Sequence edits in a minibinder against an EFG/EF2 domain-containing protein

The target was a translation elongation factor EFG/EF2 domain-containing protein from Actinomycetes.

Target sequence: MTPLPVPVRDVRVRVRMNACCGPFALVVADFEPPGADGALEVVSAVSERRLPAEFLPALREGLLEGLGEVTAAVLITDGAFHEVDSSELGYRIAGREGGRAALVGAGLLPPREADALRWATWPGRPRPGRKRNRP

Starting sequence of the 90-residue minibinder: MSEREKALALVDAALENPDVLTMSQLFDFLEEVLEEYGYDGSFGETAQRLVDQWKAYEAGDSPFAELFEEEGEFIHNLVAKLIRRILRRN

Predicted structure:
């Protein structure tokens, strides 16, 4: 188990698989180094109305998939669900992308790994394929 | 048992049984932990914001009455988890 070495803040994941019918999930999270016991800790500061607790287990499963052997303390700071389109699958995908985003942001994955992230954004996200011809 | 270990035991008890600490006691506890250990990062910032919101609510000037009166169990557990996180960071 590897501790997350530095914080990665304001990881926003908005899963929307297609324009009309796919799973929807919105999660904003801050990732920090784990506590002394080195375990993954996930705490939601988002009211039940914005992020129903029934989705938190799926979100945690996704975070484990995305973080792999890396441990962290994760604070969910915002969320949204769609009454019809939200699903456990959507939040699992959100967790996986959020976890991978945290690994890129913390320097545990190369910057180019951000190119595989479809729905995650955060302030330090490397820009894919950007030309350096602007001032 | 150290004061930190006693504090952790108390917060674990509060998470298991909401009757262990009243909301007011729980927020006093959180404020004391923030003062003693400080806050760093998002967990500490959230904890301090909740303390400020609770104090405004107690003073009667708060737009936060719905949060504390209608989502009390959620807030109780969140505050306890924030106390625990801060204590576990050393």
């Amino acid at each position: 188990m590897t501790p997350l070495p530095v914080p990665v803040r304001d990881v926003r994941v908005r899963v929307r698989m297609n324009a009309c019918c796919g799973p929807f999930a919105l999660v904003v999270a801050d990732f920090e180094p784990p506590g002394a016991d080195g375990a993954l800790e996930v705490v939601s500061a988002v009211s039940e109305r914005r992020l129903p607790a029934e989705f938190l287990p799926a979100l945690r499963e996704g975070l484990l998939e995305g973080l792999g052997e890396v441990t962290a303390a994760v604070l969910i700071t915002d969320g949204a669900f769609h009454e019809v389109d939200s699903s456990e699958l959507g939040y699992r995908i959100a967790g996986r992308e959020g976890g991978r985003a945290a690994l890129v942001g913390a320097g545990l994955l190369p910057p180019r790994e951000a190119d595989a992230l479809r729905w995650a954004t955060w302030p330090g996200r490397p820009r894919p394929g950007r030309k350096r011809n602007r001032p | 048992m150290s004061e930190r270990e006693k504090a952790l035991a108390l917060v674990d008890a509060a998470l298991e049984n909401p009757d262990v600490l009243t909301m007011s006691q729980l927020f006093d506890f959180l404020e004391e932990v923030l003062e003693e250990y400080g806050y760093d990062g998002s967990f500490g910032e959230t904890a301090q914001r909740l303390v400020d919101q609770w104090k405004a609510y107690e003073a009667g000037d708060s737009p936060f009455a719905e949060l504390f009166e209608e989502e009390g169990e959620f807030i109780h557990n969140l505050v306890a988890k924030l106390i625990r996180r801060i204590l576990r960071r050393n």

Every structure described here was computed, and every binding outcome was inferred from those predictions rather than measured.

(1) Engineered into the starting binder, T46R/L67E/F74H tightened predicted binding. R46 rested against target A45 and L75, which threonine had only grazed, and E67 reached target S47. H74 exchanged the phenylalanine's packing along target A45, V46 and S47 for contact with E48 and a hydrogen bond to the V46 backbone. A ring able to form hydrogen bonds may suit this target loop, although no edit was isolated. The salt bridge to target R49 also passed from binder E71 to E70. This variant became the parent sequence, the basis for subsequent edits.

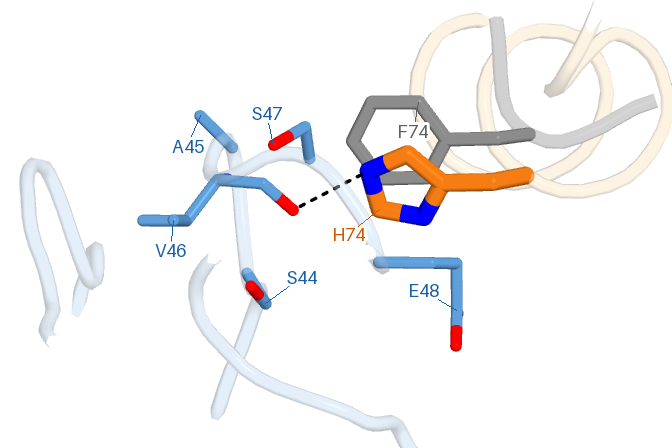
F74H beside target S44 to E48, with the old side chain in gray, the new one in orange and target residues in blue. Here and below, any dashes link polar atoms that lie close in one sampled model; a bond that most other predictions lack is treated as absent in the text.

(2) When R46W/E67D/K81E was introduced, the binder became a far looser predicted partner. In the parent sequence, R46 lay against target A45 and L75, E67 against target S47, and K81 against target V43. The variant could not be placed reliably, so its contacts offered no explanation. Tryptophan's bulk or the added negative charge near an acidic surface may have contributed.

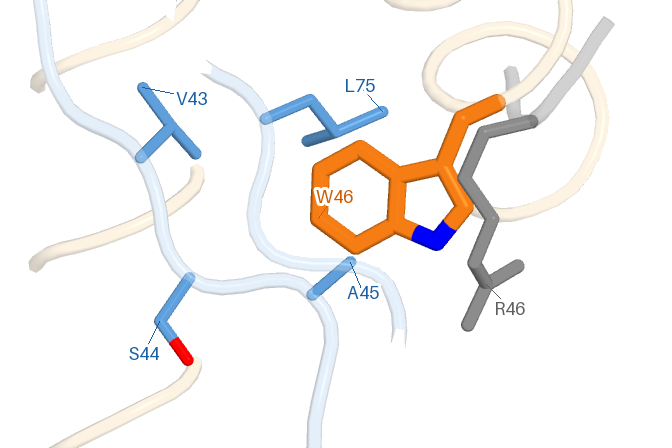
R46W with target V43, S44, A45 and L75.

(3) With E67A/H74F, the binder was predicted to grip the target far less well. A67 lost contact with target S47, while F74 recovered its original packing but could not hydrogen-bond to the target V46 backbone. The salt bridges from binder E66 and E70 to target R49 also disappeared, suggesting that nonpolar packing was a poor substitute for polar contacts along this loop.

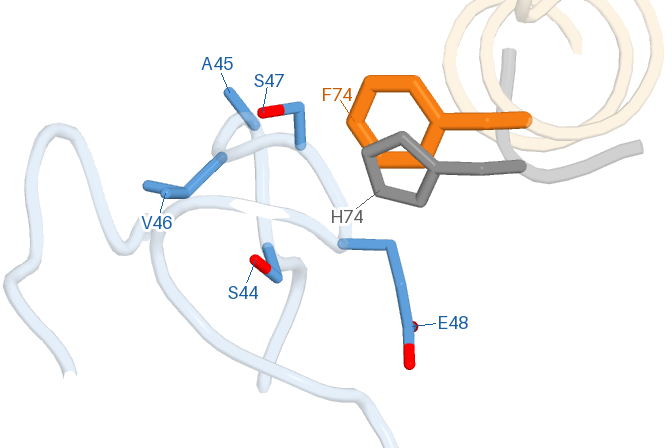
H74F with target S44 to E48.

(4) G41R/F43Y was expected to weaken binding greatly. Binder F43 had occupied a largely nonpolar patch formed by target V43, A73, V74 and L75, together with E32, while G41 had brushed target R9 and E32. No dependable complex emerged. The tyrosine hydroxyl may have been hard to bury, or the arginine may have been repelled by target R9.

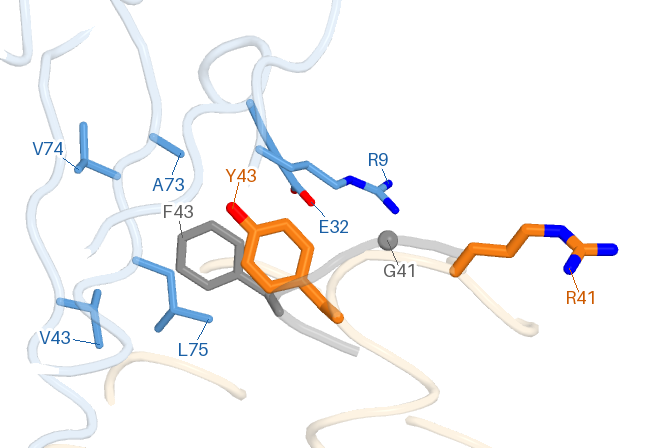
G41R/F43Y superposed on the parent pose, with target R9, E32, V43 and A73 to L75.

(5) According to the prediction, the E71D/R85F variant bound far worse than the parent sequence. E71 had hydrogen-bonded to the backbone of target E48 and R49, whereas the shorter D71 scarcely reached target S47. F85 kept the contact with target A73 but lost the arginine's salt bridge to target E32 and its hydrogen bond to the P33 backbone. Either loss could have mattered.

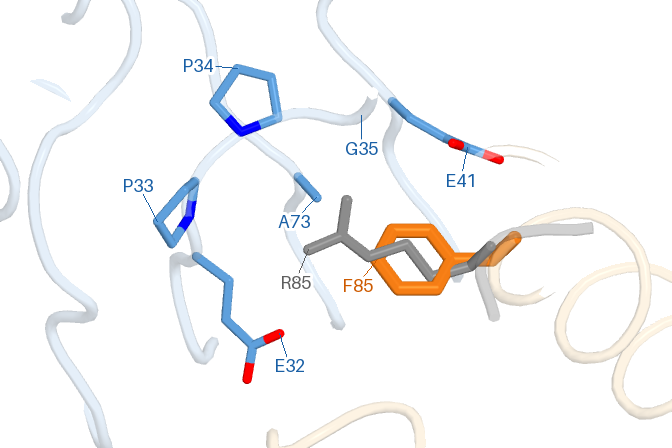
R85F with target E32 to G35, E41 and A73.

(6) R46T/E67K was flagged by the prediction as probably looser than the parent sequence. T46 only skimmed target A45 and L75, K67 made no lasting contact in place of that with target S47, and binder E71 lost its hydrogen bond to the target R49 backbone. The setback was smaller than in variant 3, hinting that keeping H74 limited the damage.

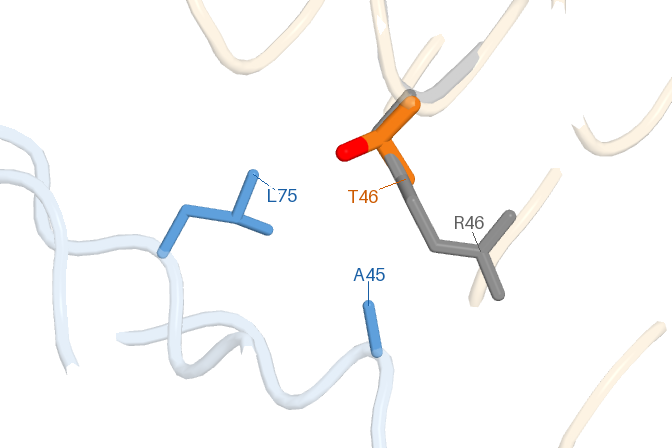
R46T with target A45 and L75.

(7) Built into the parent sequence, F43L/R46F/R84K loosened predicted binding sharply. The edits replaced the ring on the target's nonpolar patch, the arginine over target A45 and L75, and the arginine paired with target E41. The variant's position was too uncertain for new contacts to be read, though leucine may have filled the patch less completely.

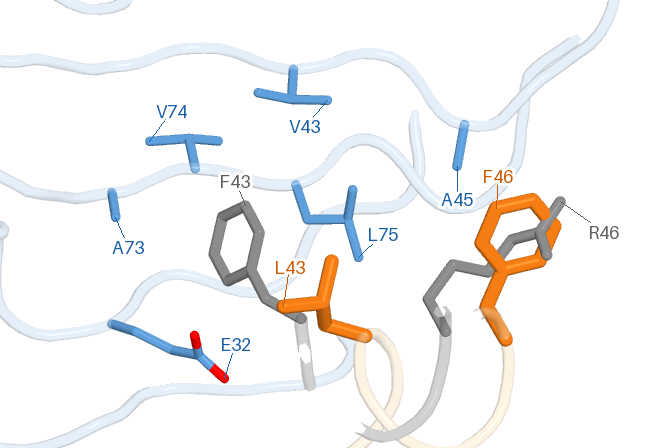
F43L/R46F with target E32, V43, A45 and A73 to L75.

(8) Given R46F/E71D, the binder made a much looser partner in the model. F46 covered target A45 and L75, as arginine had. D71, however, lacked the glutamate's hydrogen bonds to the target backbone, and binder H74 lost contact with target E48. Both losses echoed variant 5, pointing to the shortened acid without excluding a cost from F46.

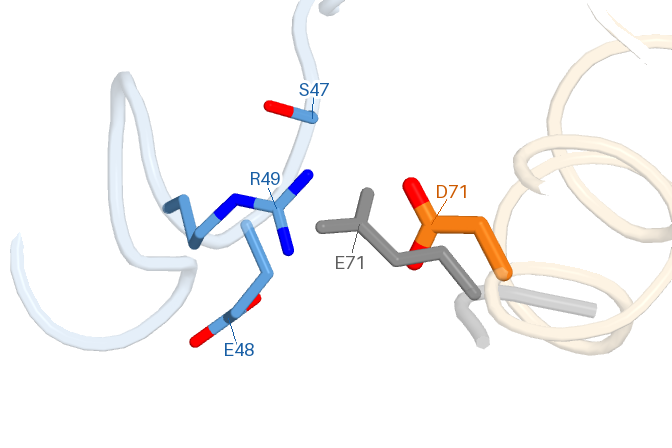
E71D with target S47, E48 and R49.

(9) With G41K/F43I, the modelled grip on the target was far worse, and no trustworthy arrangement was found. Lysine put a positive charge where glycine had sat close to target R9, and isoleucine put a branched chain where a flat ring had met the target's strands. As in variant 4, the two effects could not be separated.

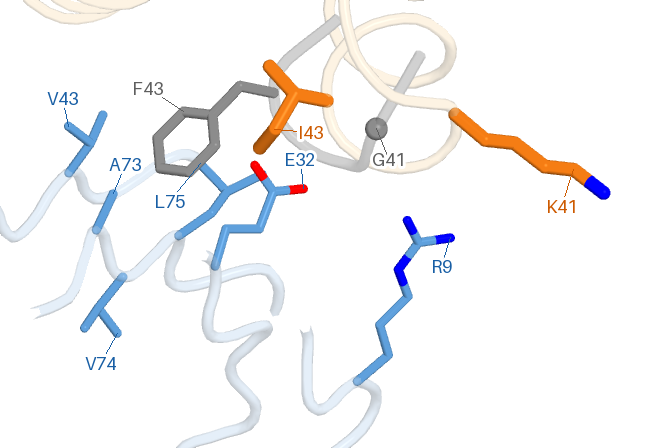
G41K/F43I superposed on the parent pose, with target R9, E32, V43 and A73 to L75.

(10) F43M/R88A was expected to weaken binding substantially. M43 still lay on the nonpolar patch but no longer met target E32, and A88 gave up the salt bridge to target D37. Binder R85 switched from target E32 to E41, while binder E70 parted from target R49. A flexible hydrophobic chain may thus have been an incomplete replacement for the ring.

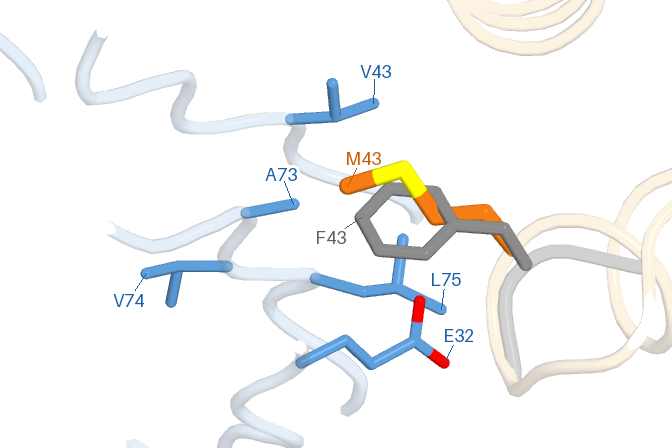
F43M with target E32, V43 and A73 to L75.

(11) In the prediction, the E71R/R88M variant bound far more weakly than the parent sequence. R71 touched target S47 but lost the hydrogen bonds to the loop backbone, and binder E66 and E70 both released target R49, plausibly because a positive charge had entered their acidic cluster. M88 exchanged the salt bridge to target D37 for simple packing and a backbone hydrogen bond with target A36.

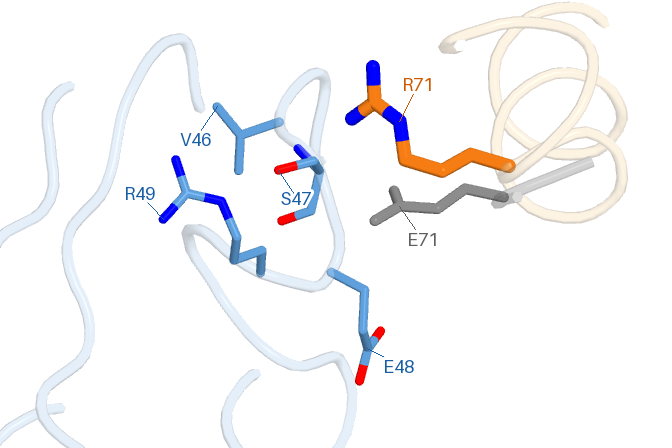
E71R with target V46 to R49.

(12) F43H/K81M/R89L was computed to be probably far looser than the parent sequence. F43 and K81 had both leaned on target V43, whereas R89 had no regular partner. The new complex was too uncertain to interpret, but a smaller, polar ring on the nonpolar patch was a plausible cause.

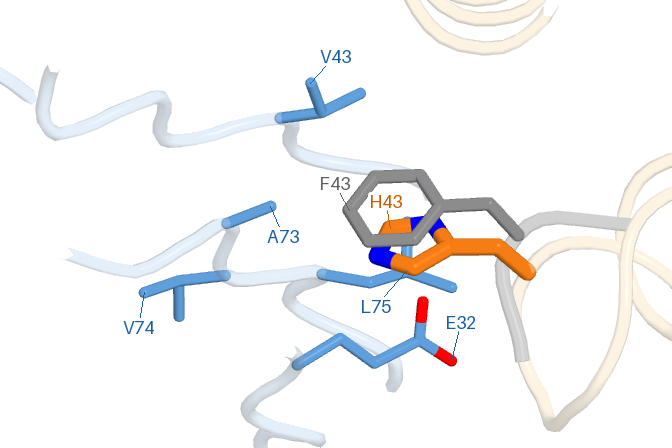
F43H superposed on the parent pose, with target E32, V43 and A73 to L75.

(13) Introduced into the parent sequence, E71D/K81R greatly loosened modelled binding. D71 again made only glancing contact with the target loop, and binder H74 again left target E48. R81 scarcely met target V43, where lysine had packed. Binder Y39 and R85 also lost packing against target E32 and A73, respectively, so the disturbance extended beyond the edited sites.

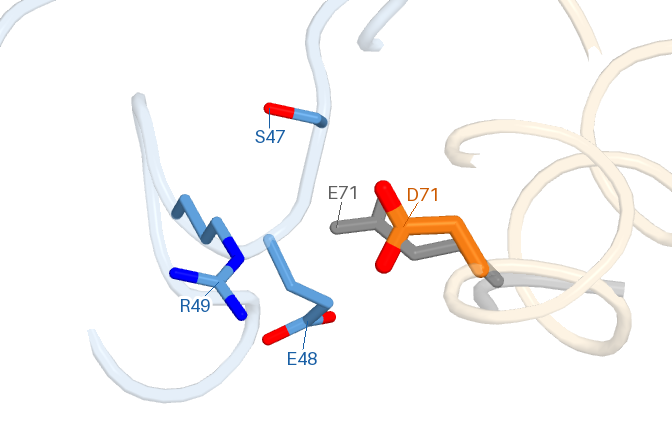
E71D beside target S47, E48 and R49.

(14) Once F43I/E45R was built in, the target was predicted to find the binder a far looser partner. No reliable binding mode was obtained. Isoleucine again removed the ring from the nonpolar patch, and the charge reversal at position 45, where glutamate had lightly touched target R9, may have added repulsion.

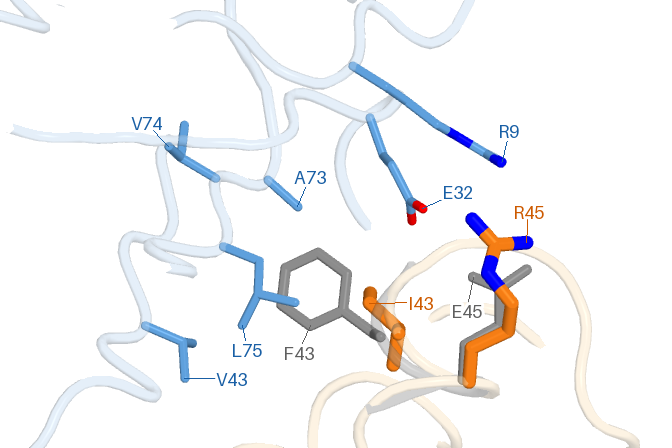
F43I/E45R superposed on the parent pose, with target R9, E32, V43 and A73 to L75.

(15) With E70K/L78F, the binder's computed grip was much poorer. F78 spread over target V43, S44, A45 and L75, where leucine had met only A45. However, K70 lost the salt bridge to target R49, as did binder E66, and binder Y39 lost its packing against target E32. The broader contact either failed to offset the charge reversal or itself crowded the interface.

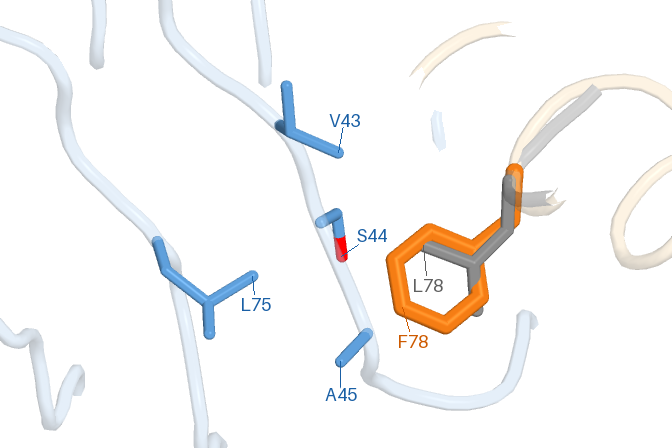
L78F with target V43, S44, A45 and L75.

(16) F43N/R88N was expected to weaken binding severely. The edits removed both the ring on the nonpolar patch and the charge that had paired with target D37, and the variant could not be positioned with confidence. A small polar amide was probably ill suited to the valine, alanine and leucine side chains facing binder position 43.

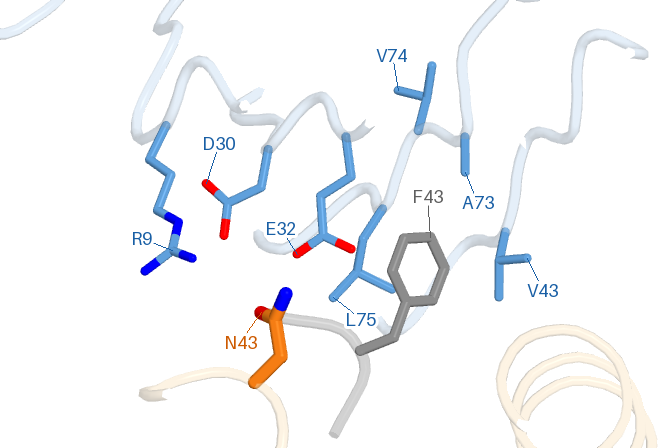
F43N superposed on the parent pose, with target R9, D30, E32, V43 and A73 to L75.

(17) According to the prediction, the Y39P/R88N variant bound better than the parent sequence. N88 replaced the salt bridge to target D37 with a backbone-to-backbone hydrogen bond to target A36. P39 abandoned the tyrosine's hydrogen bond and packing with target E32, and binder E70 lost its bridge to target R49. These contacts did not readily explain the gain, although proline may have stiffened the binder loop leading into S42 and F43. Both edits were carried forward in the new parent sequence.

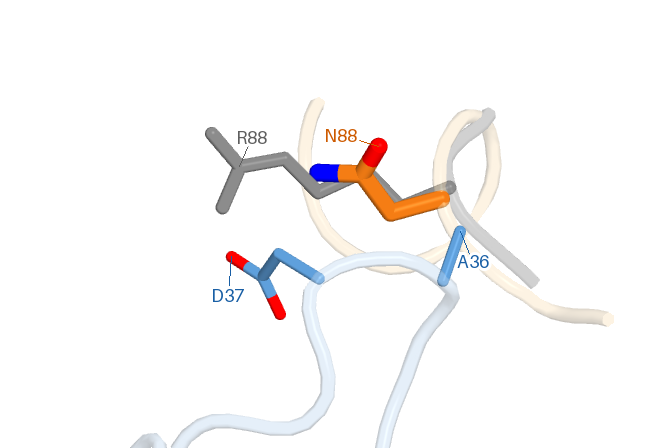
R88N with target A36 and D37.

(18) R46T/E67Q/N88R emerged from the prediction as probably indistinguishable from the parent sequence. T46 kept contact with target L75 but not A45, and Q67 lost an already faint contact with target S47. R88 retained the backbone hydrogen bond to target A36 and added salt bridges to target D37 and E41. The effects may have cancelled, or each may have been small. The parent sequence was kept.

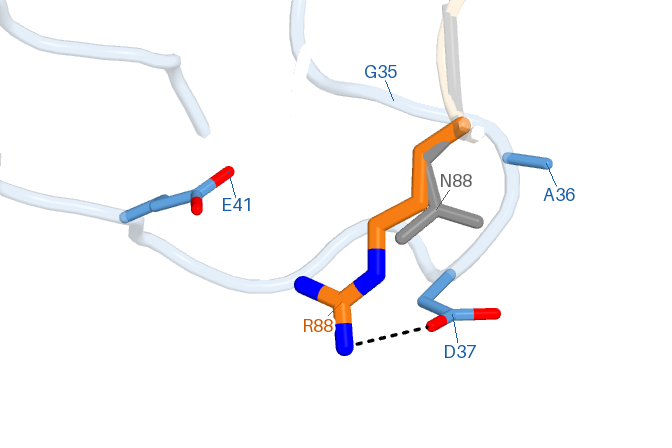
N88R with target G35, A36, D37 and E41.

The best design overall was variant 17, which differed from the start by Y39P/T46R/L67E/F74H/R88N. It was predicted to bind far better than the starting design, with a confidently modelled interface.

Final sequence: MSEREKALALVDAALENPDVLTMSQLFDFLEEVLEEYGPDGSFGERAQRLVDQWKAYEAGDSPFAEEFEEEGEHIHNLVAKLIRRILNRN

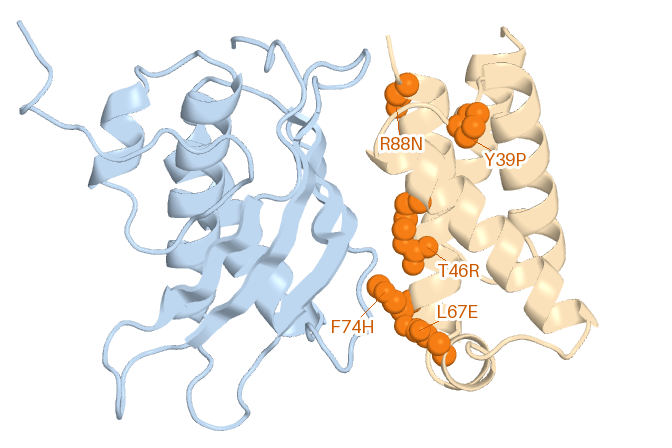
The final complex, with the target in pale blue, the binder in pale orange and side chains that differ from the start as orange spheres.

Taken together, the predictions favored phenylalanine at binder position 43, seated on target V43, A73, V74 and L75. Every variant carrying tyrosine, leucine, isoleucine, methionine, histidine or asparagine there fared far worse, although each also carried other edits. Binder R46, L78 and K81 extended the packing over target V43, A45 and L75. Polar residues completed this region: binder S42 hydrogen-bonded to target R9, D30 and E32, and binder E45, R84 and R85 formed salt bridges with target R9, E41 and E32, respectively.

Along the target loop from V46 to R49, the predictions favored side chains that could hydrogen-bond to its backbone, namely histidine at binder position 74 and glutamate, with its longer reach, at 71. Proline at binder position 39 was favored in combination with N88. Positions 46, 67 and 88 appeared more tolerant, since threonine, glutamine and arginine together served about as well.

Besides the loss of F43, the predictions disfavored variants with aspartate at binder position 71, a positive charge at 41, 45, 67, 70 or 71, or an aromatic residue at 46, 78 or 85, though none of these edits was tested alone. Additional contacts did not by themselves improve predicted binding, which seemed to depend more on keeping the aromatic anchor and the hydrogen bonds to the loop in place together.